Reshaping a nanobody against a Photobacterium orphan protein

A phenylalanine sits at the end of a helix in this orphan protein from Photobacterium, a greasy ring on a surface rich in acidic side chains. Our binder is a nanobody aimed at that surface.

Target: MDKQQAIYQIMSFGPERDSAFSIYLNAEPSADNAPFIVTKPLLIKVLNKYLTHEIDDDDLEQWANLINFRDDIDGDAIEDWLYALGNQEMMGNNGNKKANIERMLALLNHQ

Starting nanobody: QVQLVESGGGLVQAGGSLRLSCAASGFTFSNALLGWYRQAPGKEREFVAAIYSRGSRAYYADSVKGRFTISRDNAKNTVYLQMNSLKPEDTAVYYCAVYGARLSRDEPAKTYWGQGTQVTVSS

The predicted pose of the binder on its target:
């Protein structure tokens, strides 16, 4: 798989995620590639995987950190949602992560 | 500022072992994606291993799988590379790397590299 396909496996928690990390991290530093765009549908997929326990709190934290700190992953389309994920206490429900994520999904699905 | 200092390199015979260390500072270590790269003379720098923030997931290049083990100690802000069954083709300068570290909100995220430590494997 190429670099863009590897980033997709990583960011979607796809079945080839672990081997995709080896490809992604071994990608040539001088390569000039357009960034991978994180879309709202991709965010919805990830939040659903969290709620169904396919991924845990560590996975979600890693996901957000990759978007925030990697030049080749662009999170501009979901910036406000990404901020809310990092600041769960601001959403109410006494910082109850499940309830806050269910609320986020309801809002995302009505846009 | 981000500081990465490698140590533990040296000369070793084929079949031997070495343990590399990378002391890290200037960023939030527990949230970092950390890795090891190596560069042999006249070759491009290549990926060796990486480990995510809490150590639950590690990734390896095919050439080192089963021989090398990456680990981290978040209390000491240190990442390790245990290298076993060393071969002459493992001879290189080994670099510690931090992916996408950001020093402040006003700075772009980027990859930071250490100074490197030499590993020489003789036959």
């Amino acid at each position: 798989m190429d670099k863009q396909q590897a980033i997709y496996q990583i960011m979607s928690f796809g079945p080839e995620r672990d081997s995709a990390f080896s490809i992604y991290l071994n990608a040539e530093p001088s390569a000039d590639n357009a960034p991978f765009i994180v879309t709202k549908p991709l965010l919805i997929k990830v939040l659903n995987k969290y709620l169904t326990h396919e991924i845990d709190d560590d996975d979600l934290e890693q996901w957000a950190n990759l978007i925030n700190f990697r030049d080749d992953i662009d999170g501009d389309a979901i910036e406000d949602w990404l901020y809310a994920l990092g600041n769960q206490e601001m959403m109410g429900n006494n910082g109850n992560k499940k309830a806050n994520i269910e609320r986020m999904l309801a809002l995302l699905n009505h846009q | 500022q981000v500081q990465l200092v490698e140590s533990g390199g040296g000369l070793v015979q084929a079949g031997g072992s070495l343990r590399l260390s990378c002391a890290a500072s200037g960023f939030t270590f527990s949230n970092a994606l950390l890795g090891w790269y190596r560069q042999a003379p006249g070759k491009e720098r290549e990926f060796v291993a990486a480990i995510y923030s809490r150590g639950s997931r590690a990734y390896y290049a095919d050439s080192v799988k089963g021989r090398f083990t990456i680990s981290r100690d978040n209390a000491k802000n240190t990442v390790y590379l245990q290298m076993n069954s060393l071969k002459p083709e493992d001879t290189a300068v080994y670099y510690c790397a931090v992916y996408g570290a950001r020093l402040s909100r006003d700075e772009p995220a980027k990859t930071y590299w250490g100074q490197g430590t030499q590993v020489t494997v003789s036959s």

The structures and every effect on binding described here are computational predictions, not measurements. Residues are numbered sequentially along each chain, without an antibody numbering scheme. Mutations are always in the nanobody, and each variant is built on and compared with the reference, the best design so far.

In CDR2, Y52 rests against target Q62. In CDR3, R102 hydrogen-bonds to the backbone of target N68 and touches that phenylalanine, F69. Is the target predicted to be bound less tightly after Y52D+R102Y?

Result: Yes, less tightly, and the model cannot place the nanobody reliably. An aspartate may be unwelcome on this acidic surface, though losing the arginine could matter as much.

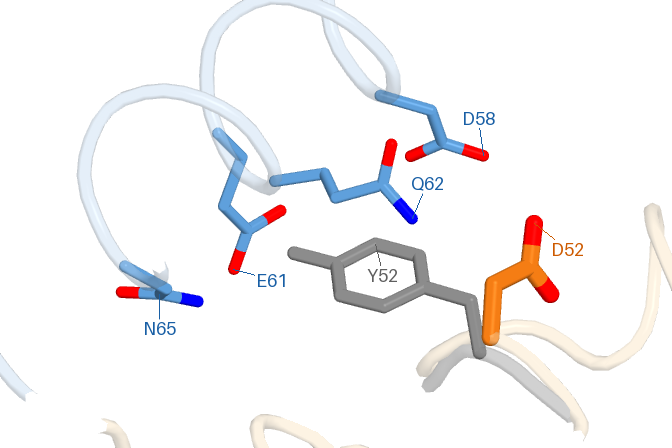
Y52D overlaid on the reference pose near target D58, E61, Q62 and N65, with the old side chain gray, the new one orange and target residues blue. Each close-up shows one of several predicted models, with close polar atoms joined by dashes; the text counts only contacts that most of the models share.

Y52 meets target Q62, while its CDR2 neighbor R57 forms a salt bridge with target D59 but lies near the positive R17. Would Y52F+R57S be predicted to bind weaker than the reference, or stronger?

Result: Weaker, most likely, with no dependable pose. Losing the salt bridge may cost more than relieving the repulsion gains, at least in this design.

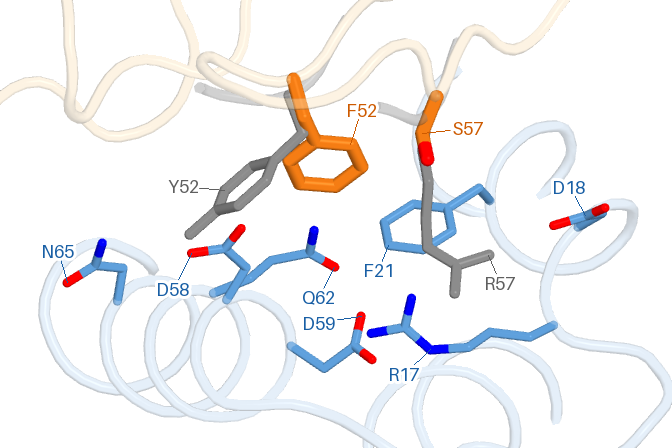
Y52F+R57S near target R17, D59 and Q62.

In CDR3, Y99 leans on target L25, and S104 has no lasting contact. Would Y99S+S104Y hurt the modelled grip?

Result: No, it should improve it, and this becomes the reference. S99 makes a backbone hydrogen bond to target R70, while Y104 stays unengaged. R102 gains a main-chain hydrogen bond with target F69 and a salt bridge with D71, so the benefit may come from CDR3 settling differently.

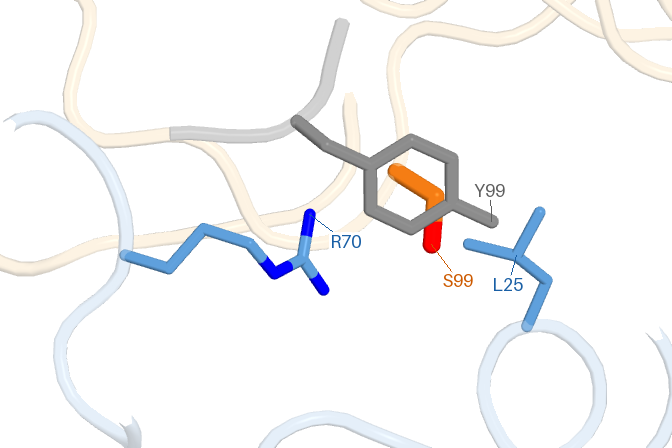
Y99S with target L25 and R70.

R57 pairs with target D59, and G100 in CDR3 makes a backbone hydrogen bond to target R70. Does predicted binding loosen after R57Y+G100D?

Result: Yes, greatly, and the pose becomes uncertain. Removing a positive charge and adding a negative one probably suits this acidic site poorly.

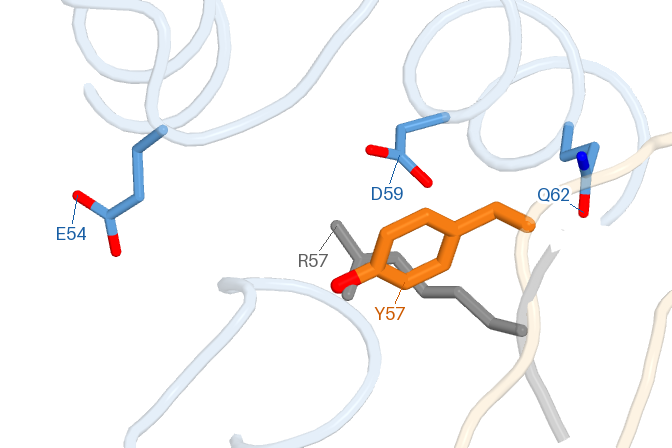
R57Y near target E54, D59 and Q62.

R102 holds target F69 and D71, and A109, further along CDR3, touches D71 and bonds to it through the backbone. Should we expect R102V+A109V to bind weaker or stronger?

Result: Much weaker, most likely, with no convincing pose. Valine cannot replace the salt bridge, and extra bulk at 109 may crowd target D71.

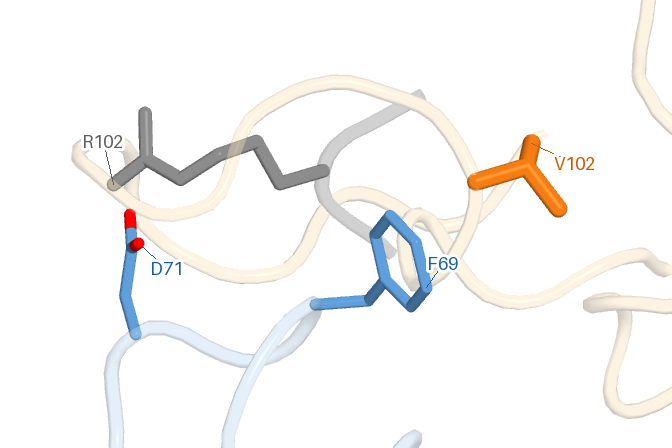
R102V overlaid on the reference pose beside target F69 and D71.

L33 in CDR1 sits against target L25, and S56 in CDR2 hydrogen-bonds to target D58. Would L33D+S56G harm the predicted hold?

Result: Yes, it should weaken binding sharply, and no clear pose emerges. Putting a charge against a leucine is probably costly, and glycine has no hydroxyl to offer target D58.

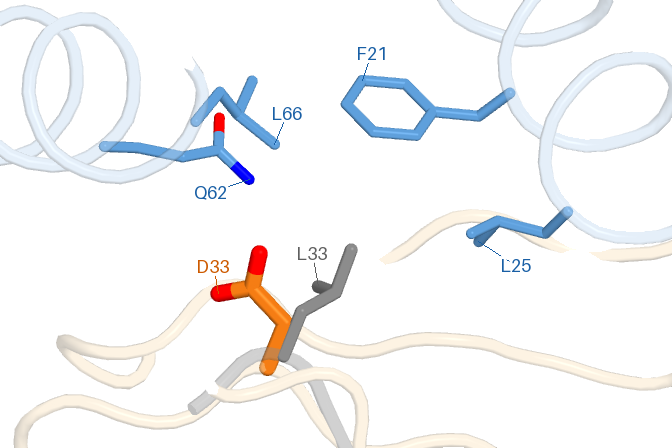
L33D overlaid on the reference pose among target F21, L25, Q62 and L66.

R54 in CDR2 forms salt bridges with target D58 and E61, R102 pairs with target D71, and T111 in CDR3 grazes target P29. Is binding predicted to be less tight after R54K+R102S+T111V?

Result: Yes, far less tight, without a trustworthy pose. Lysine keeps the charge at 54 while serine removes it at 102, making R102S a plausible but unproven culprit.

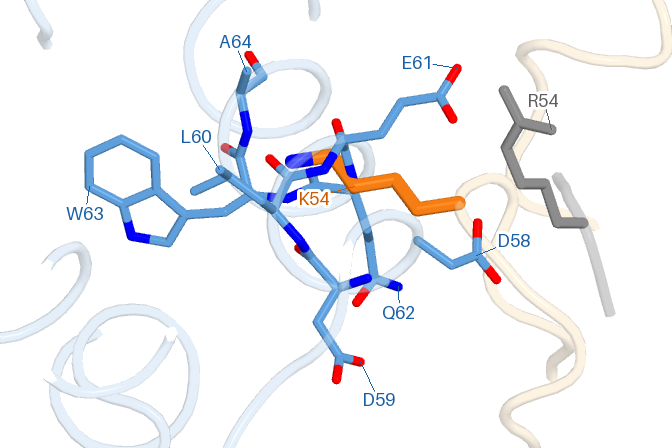
R54K overlaid on the reference pose near target D58, E61 and Q62.

G55 in CDR2 only brushes target D58, as T111 does target P29. Would G55R+T111F come out weaker or stronger in the model?

Result: Weaker, most likely. Both larger side chains settle against those same partners, but R55 forms no salt bridge and R57 loses its packing against target D59. The added bulk may disturb CDR2.

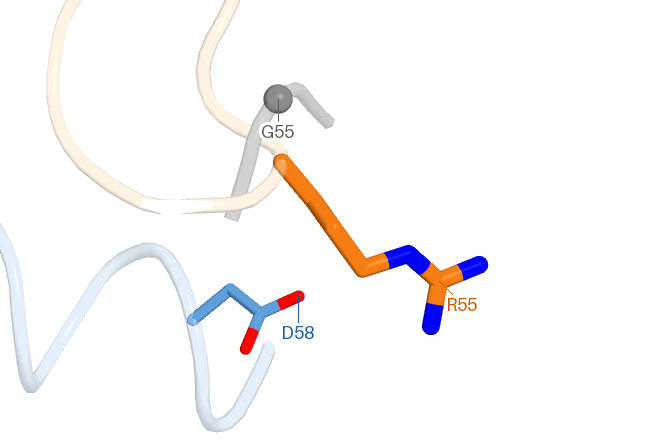
G55R beside target D58.

Y52 now touches target D58 and Q62 and hydrogen-bonds to D59, while the G100 backbone bonds to target R70. Would Y52F+G100V hurt the computed grip?

Result: No, it should improve it, giving a new reference with a shifted pose. F52 nestles against target F21, Q62 and F69, while V100 skims N68 and F69. The nanobody's L33 also reaches F69, and its N31 bonds to target N65, though R102 lets go of F69. Dropping the hydroxyl plausibly lets the ring join an aromatic cluster, but Y52F failed alongside R57S, so context matters.

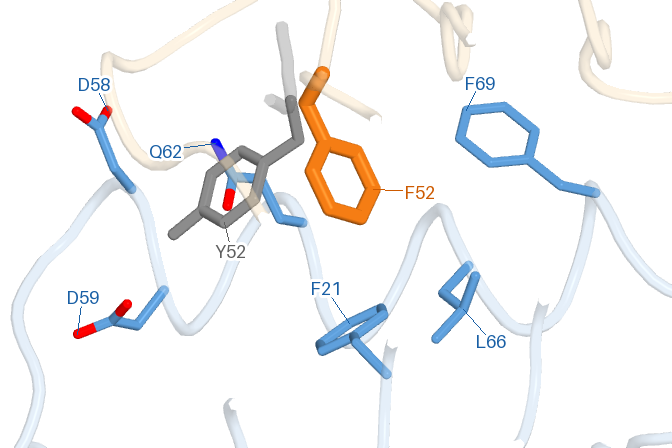
Y52F among target F21, D59, Q62 and F69.

A32 in CDR1 lightly touches target F69. R105 in CDR3 forms a salt bridge with target D76 and lies against E79. Is the modelled complex less tight after A32I+R105P?

Result: Yes, less tight. I32 makes no more of target F69 than alanine did, and P105 has no stable partner. R102 gains bonds to the target backbone, apparently too little to offset the lost charge pairing or a stiffer loop.

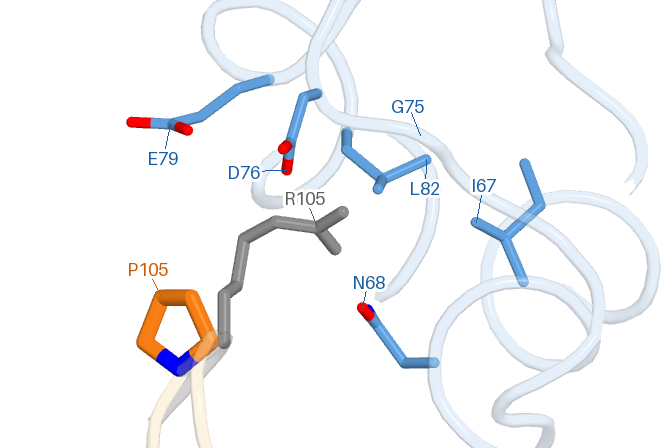
R105P near target D76 and E79.

F52 sits among target F21, Q62 and F69, and A101 in CDR3 also touches F69. Is F52L+A101R expected to bind weaker or stronger?

Result: Much weaker, most likely. L52 no longer reaches target F21. R101 meets target N68 and F69 and hydrogen-bonds to N65, while N31 loses its own bond to N65. The arginine may merely displace a contact as the aromatic cluster thins.

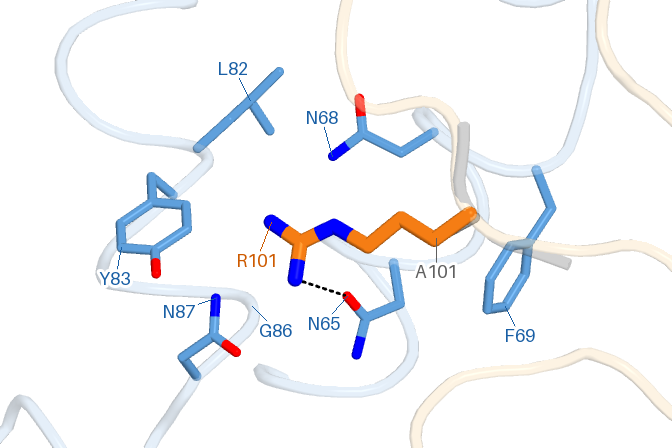
A101R near target N65, N68 and F69.

Y59 in CDR2 hydrogen-bonds to target R17 and covers D18 and F21. R102 bonds to the backbone of target N68 and pairs with D71. Would Y59Q+R102L damage the predicted grip?

Result: Yes, it should weaken binding severely, leaving no settled pose. Glutamine lacks the broad ring and leucine the charge, and either loss could be responsible.

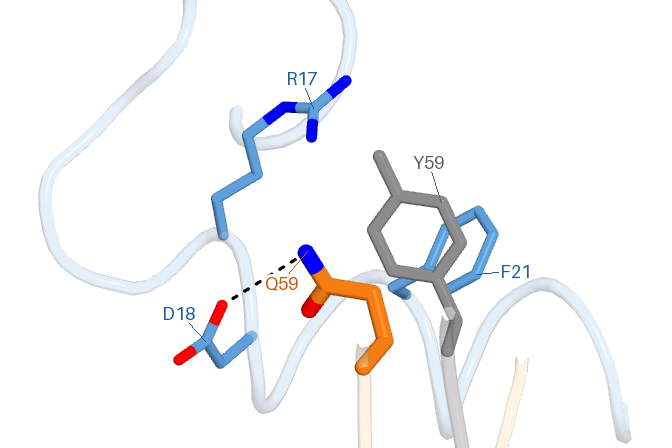
Y59Q beside target R17, D18 and F21.

A32 grazes target F69, S99 brushes F69 and R70, and T111 now has no regular partner. Is the target predicted to be held less tightly after A32S+S99Y+T111E?

Result: No, more tightly, and this becomes the reference. The restored Y99 lies against target F69 and R70, instead of L25 as at the start. S32 remains a glancing contact and E111 makes no steady one, so the ring is the likeliest contributor, perhaps suiting the shifted pose. L33 also regains target L25.

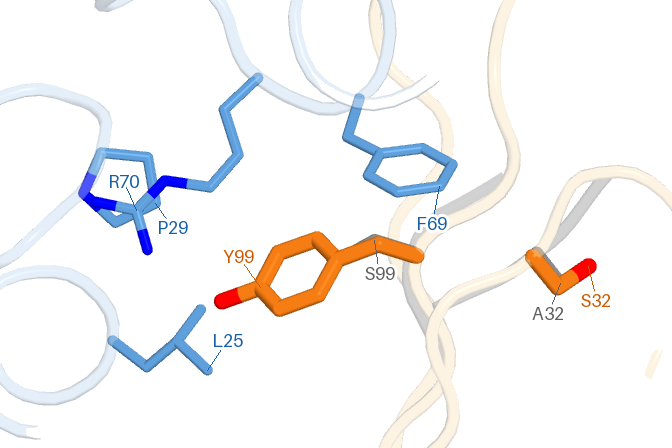
S99Y+A32S near target L25, F69 and R70.

Y99 rests on target F69 and R70, and A101 fits against target N65, N68 and F69. Would Y99S+A101P be modelled as weaker or stronger?

Result: Weaker, most likely. S99 loses target R70 and P101 loses N65. A109 picks up target R70 and D71, but the framework's Y37 drops its hydrogen bond to the backbone of target L25. The ring at 99 may help seat the wider interface, although proline could also distort the loop.

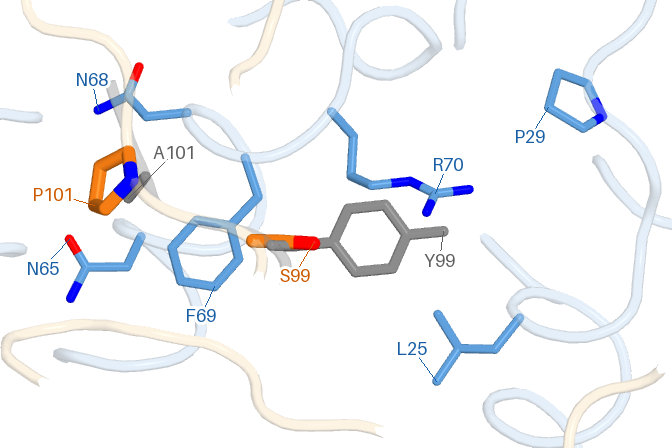
A101P+Y99S near target N65, F69 and R70.

N31 hydrogen-bonds to target N65 and N87, while R102 engages target N68 and D71. Would N31T+R102M hurt the expected hold?

Result: Yes, it should weaken binding greatly, and the model finds no reliable placement. Methionine is long like arginine but uncharged, and threonine may not reproduce the amide's hydrogen bonds.

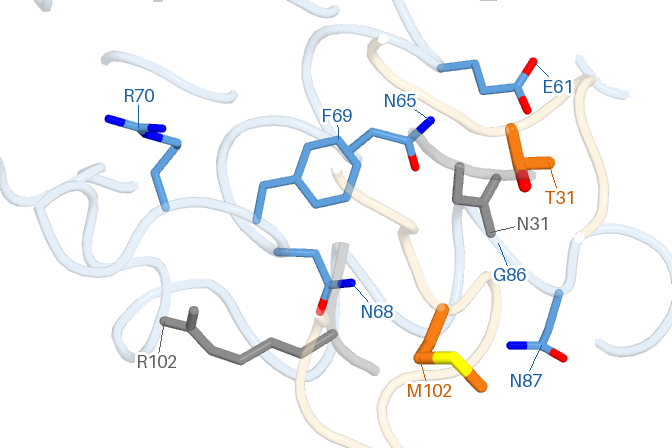
N31T+R102M near target N65, N68 and N87.

R57 still forms its salt bridge with target D59, and D106 in CDR3 has no consistent contact. Does computed binding loosen after R57S+D106S?

Result: No, it tightens, and the reference moves to this variant. S57 hydrogen-bonds to target Q62, and S106 stays free. R105 trades its salt bridge with target D76 for a bond to the backbone of D71. R57S was part of an earlier loss, so serine may suit only the shifted pose, or the gain may come from shedding a negative charge at 106.

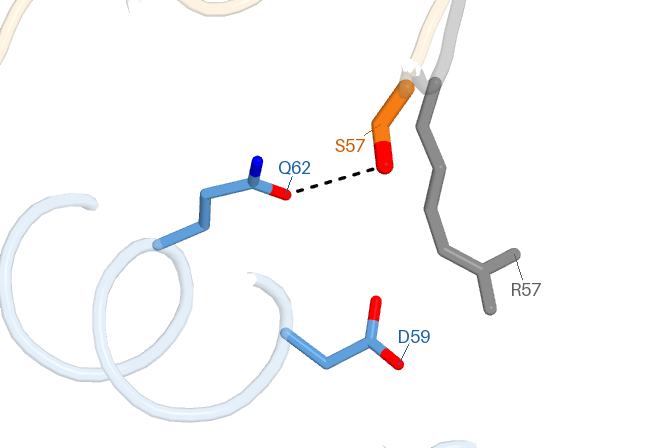
R57S with target D59 and Q62.

S32 skims target F69, S57 bonds to target Q62, and Y59 contacts target R17, D18 and F21. Is S32N+S57N+Y59L predicted to bind weaker or stronger?

Result: Much weaker, most likely, with the pose unresolved. Leucine offers neither the hydroxyl nor the flat ring of Y59, though the two larger asparagines may share the blame.

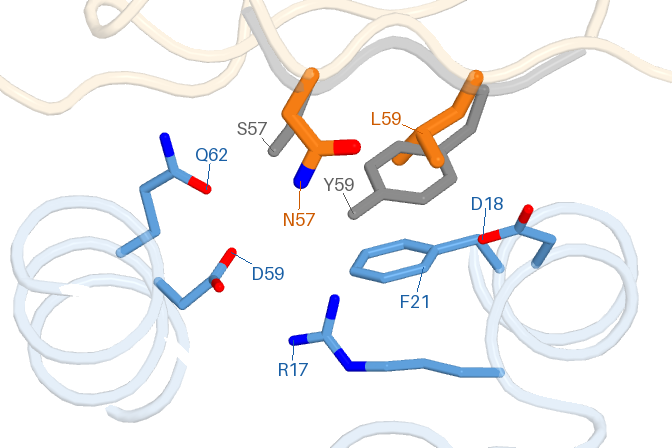
Y59L+S57N overlaid on the reference pose near target R17, F21 and Q62.

F52 lies against target F21, Q62 and F69. R102 bonds to the backbone of target N68 and R70 and pairs with D71, while R105 contacts target D71 and D74. Would F52L+R102H+R105G hurt the modelled grip?

Result: Yes, it should weaken binding sharply, with no credible pose. Histidine is shorter and mostly neutral, and glycine has no side chain, so CDR3 probably loses its hold on the acidic loop just as position 52 loses its ring.

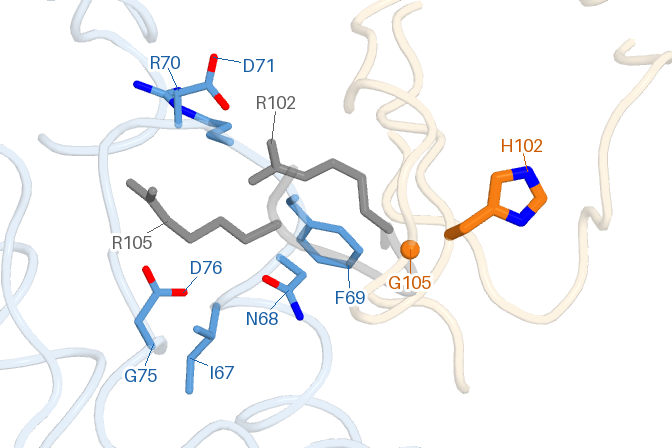
R105G+R102H overlaid on the reference pose near target N68, R70 and D71.

R54 now forms salt bridges with target E61 and E89 and a backbone bond to Q62, while Y99 covers target F69 and R70. Is predicted binding less tight after R54K+Y99S?

Result: Yes, far less tight. K54 keeps those contacts, but S99 loses target R70, Y37 comes away from target L25, and R102 loses a bond to the backbone of N68. This echoes Y99S+A101P and points toward the missing tyrosine, without clearing the lysine.

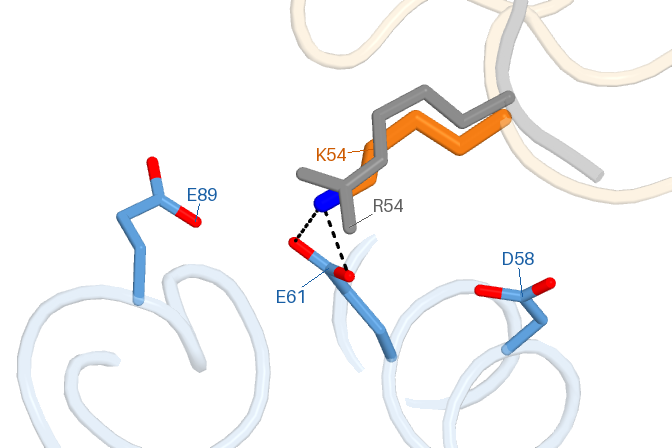
R54K with target D58, E61 and E89.

The best design overall is the reference established by R57S+D106S. It differs from the start by A32S+Y52F+R57S+G100V+S104Y+D106S+T111E and is predicted to bind far better, with a confidently modelled interface.

Final nanobody: QVQLVESGGGLVQAGGSLRLSCAASGFTFSNSLLGWYRQAPGKEREFVAAIFSRGSSAYYADSVKGRFTISRDNAKNTVYLQMNSLKPEDTAVYYCAVYVARLYRSEPAKEYWGQGTQVTVSS

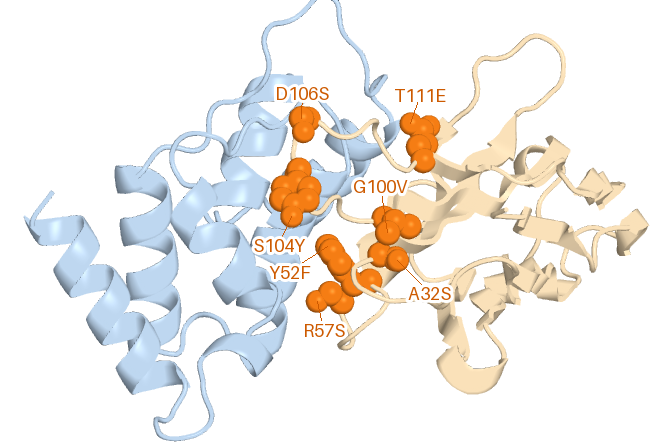
The whole final complex, with the target pale blue, the nanobody pale orange and side chains that differ from the start as orange spheres.

So what does this target want? Since mutations always came in groups, each preference is an inference. The predictions favor a nonpolar core over target F21, L25 and F69, supplied by the nanobody's L33, F52, a small A101 and, in the final pose, Y99. Beside it, Y59 covers target F21 and bonds to R17. Framework Y37 and F47 lie against target L25, and L103 against target Y83, though these were never varied.

Around that core, the predictions favor well-placed positive charges: R54 for target E61 and E89, R105 near target D71 and D74, and especially R102, which combines a salt bridge to D71 with bonds to the target backbone. Every variant replacing R102 lost its reliable pose. Small polar side chains complete the fit, with N31 meeting target N65 and S57 meeting Q62.

The predictions argue against aspartate at 33, 52 or 100, proline at 101 or 105, and giving up the rings at 52 and 59. Extra arginines at 55 or 101 also came with losses, so positive charge alone does not appear to be enough. Positions 57 and 99 show that a residue's predicted value can change with its neighbors and the pose.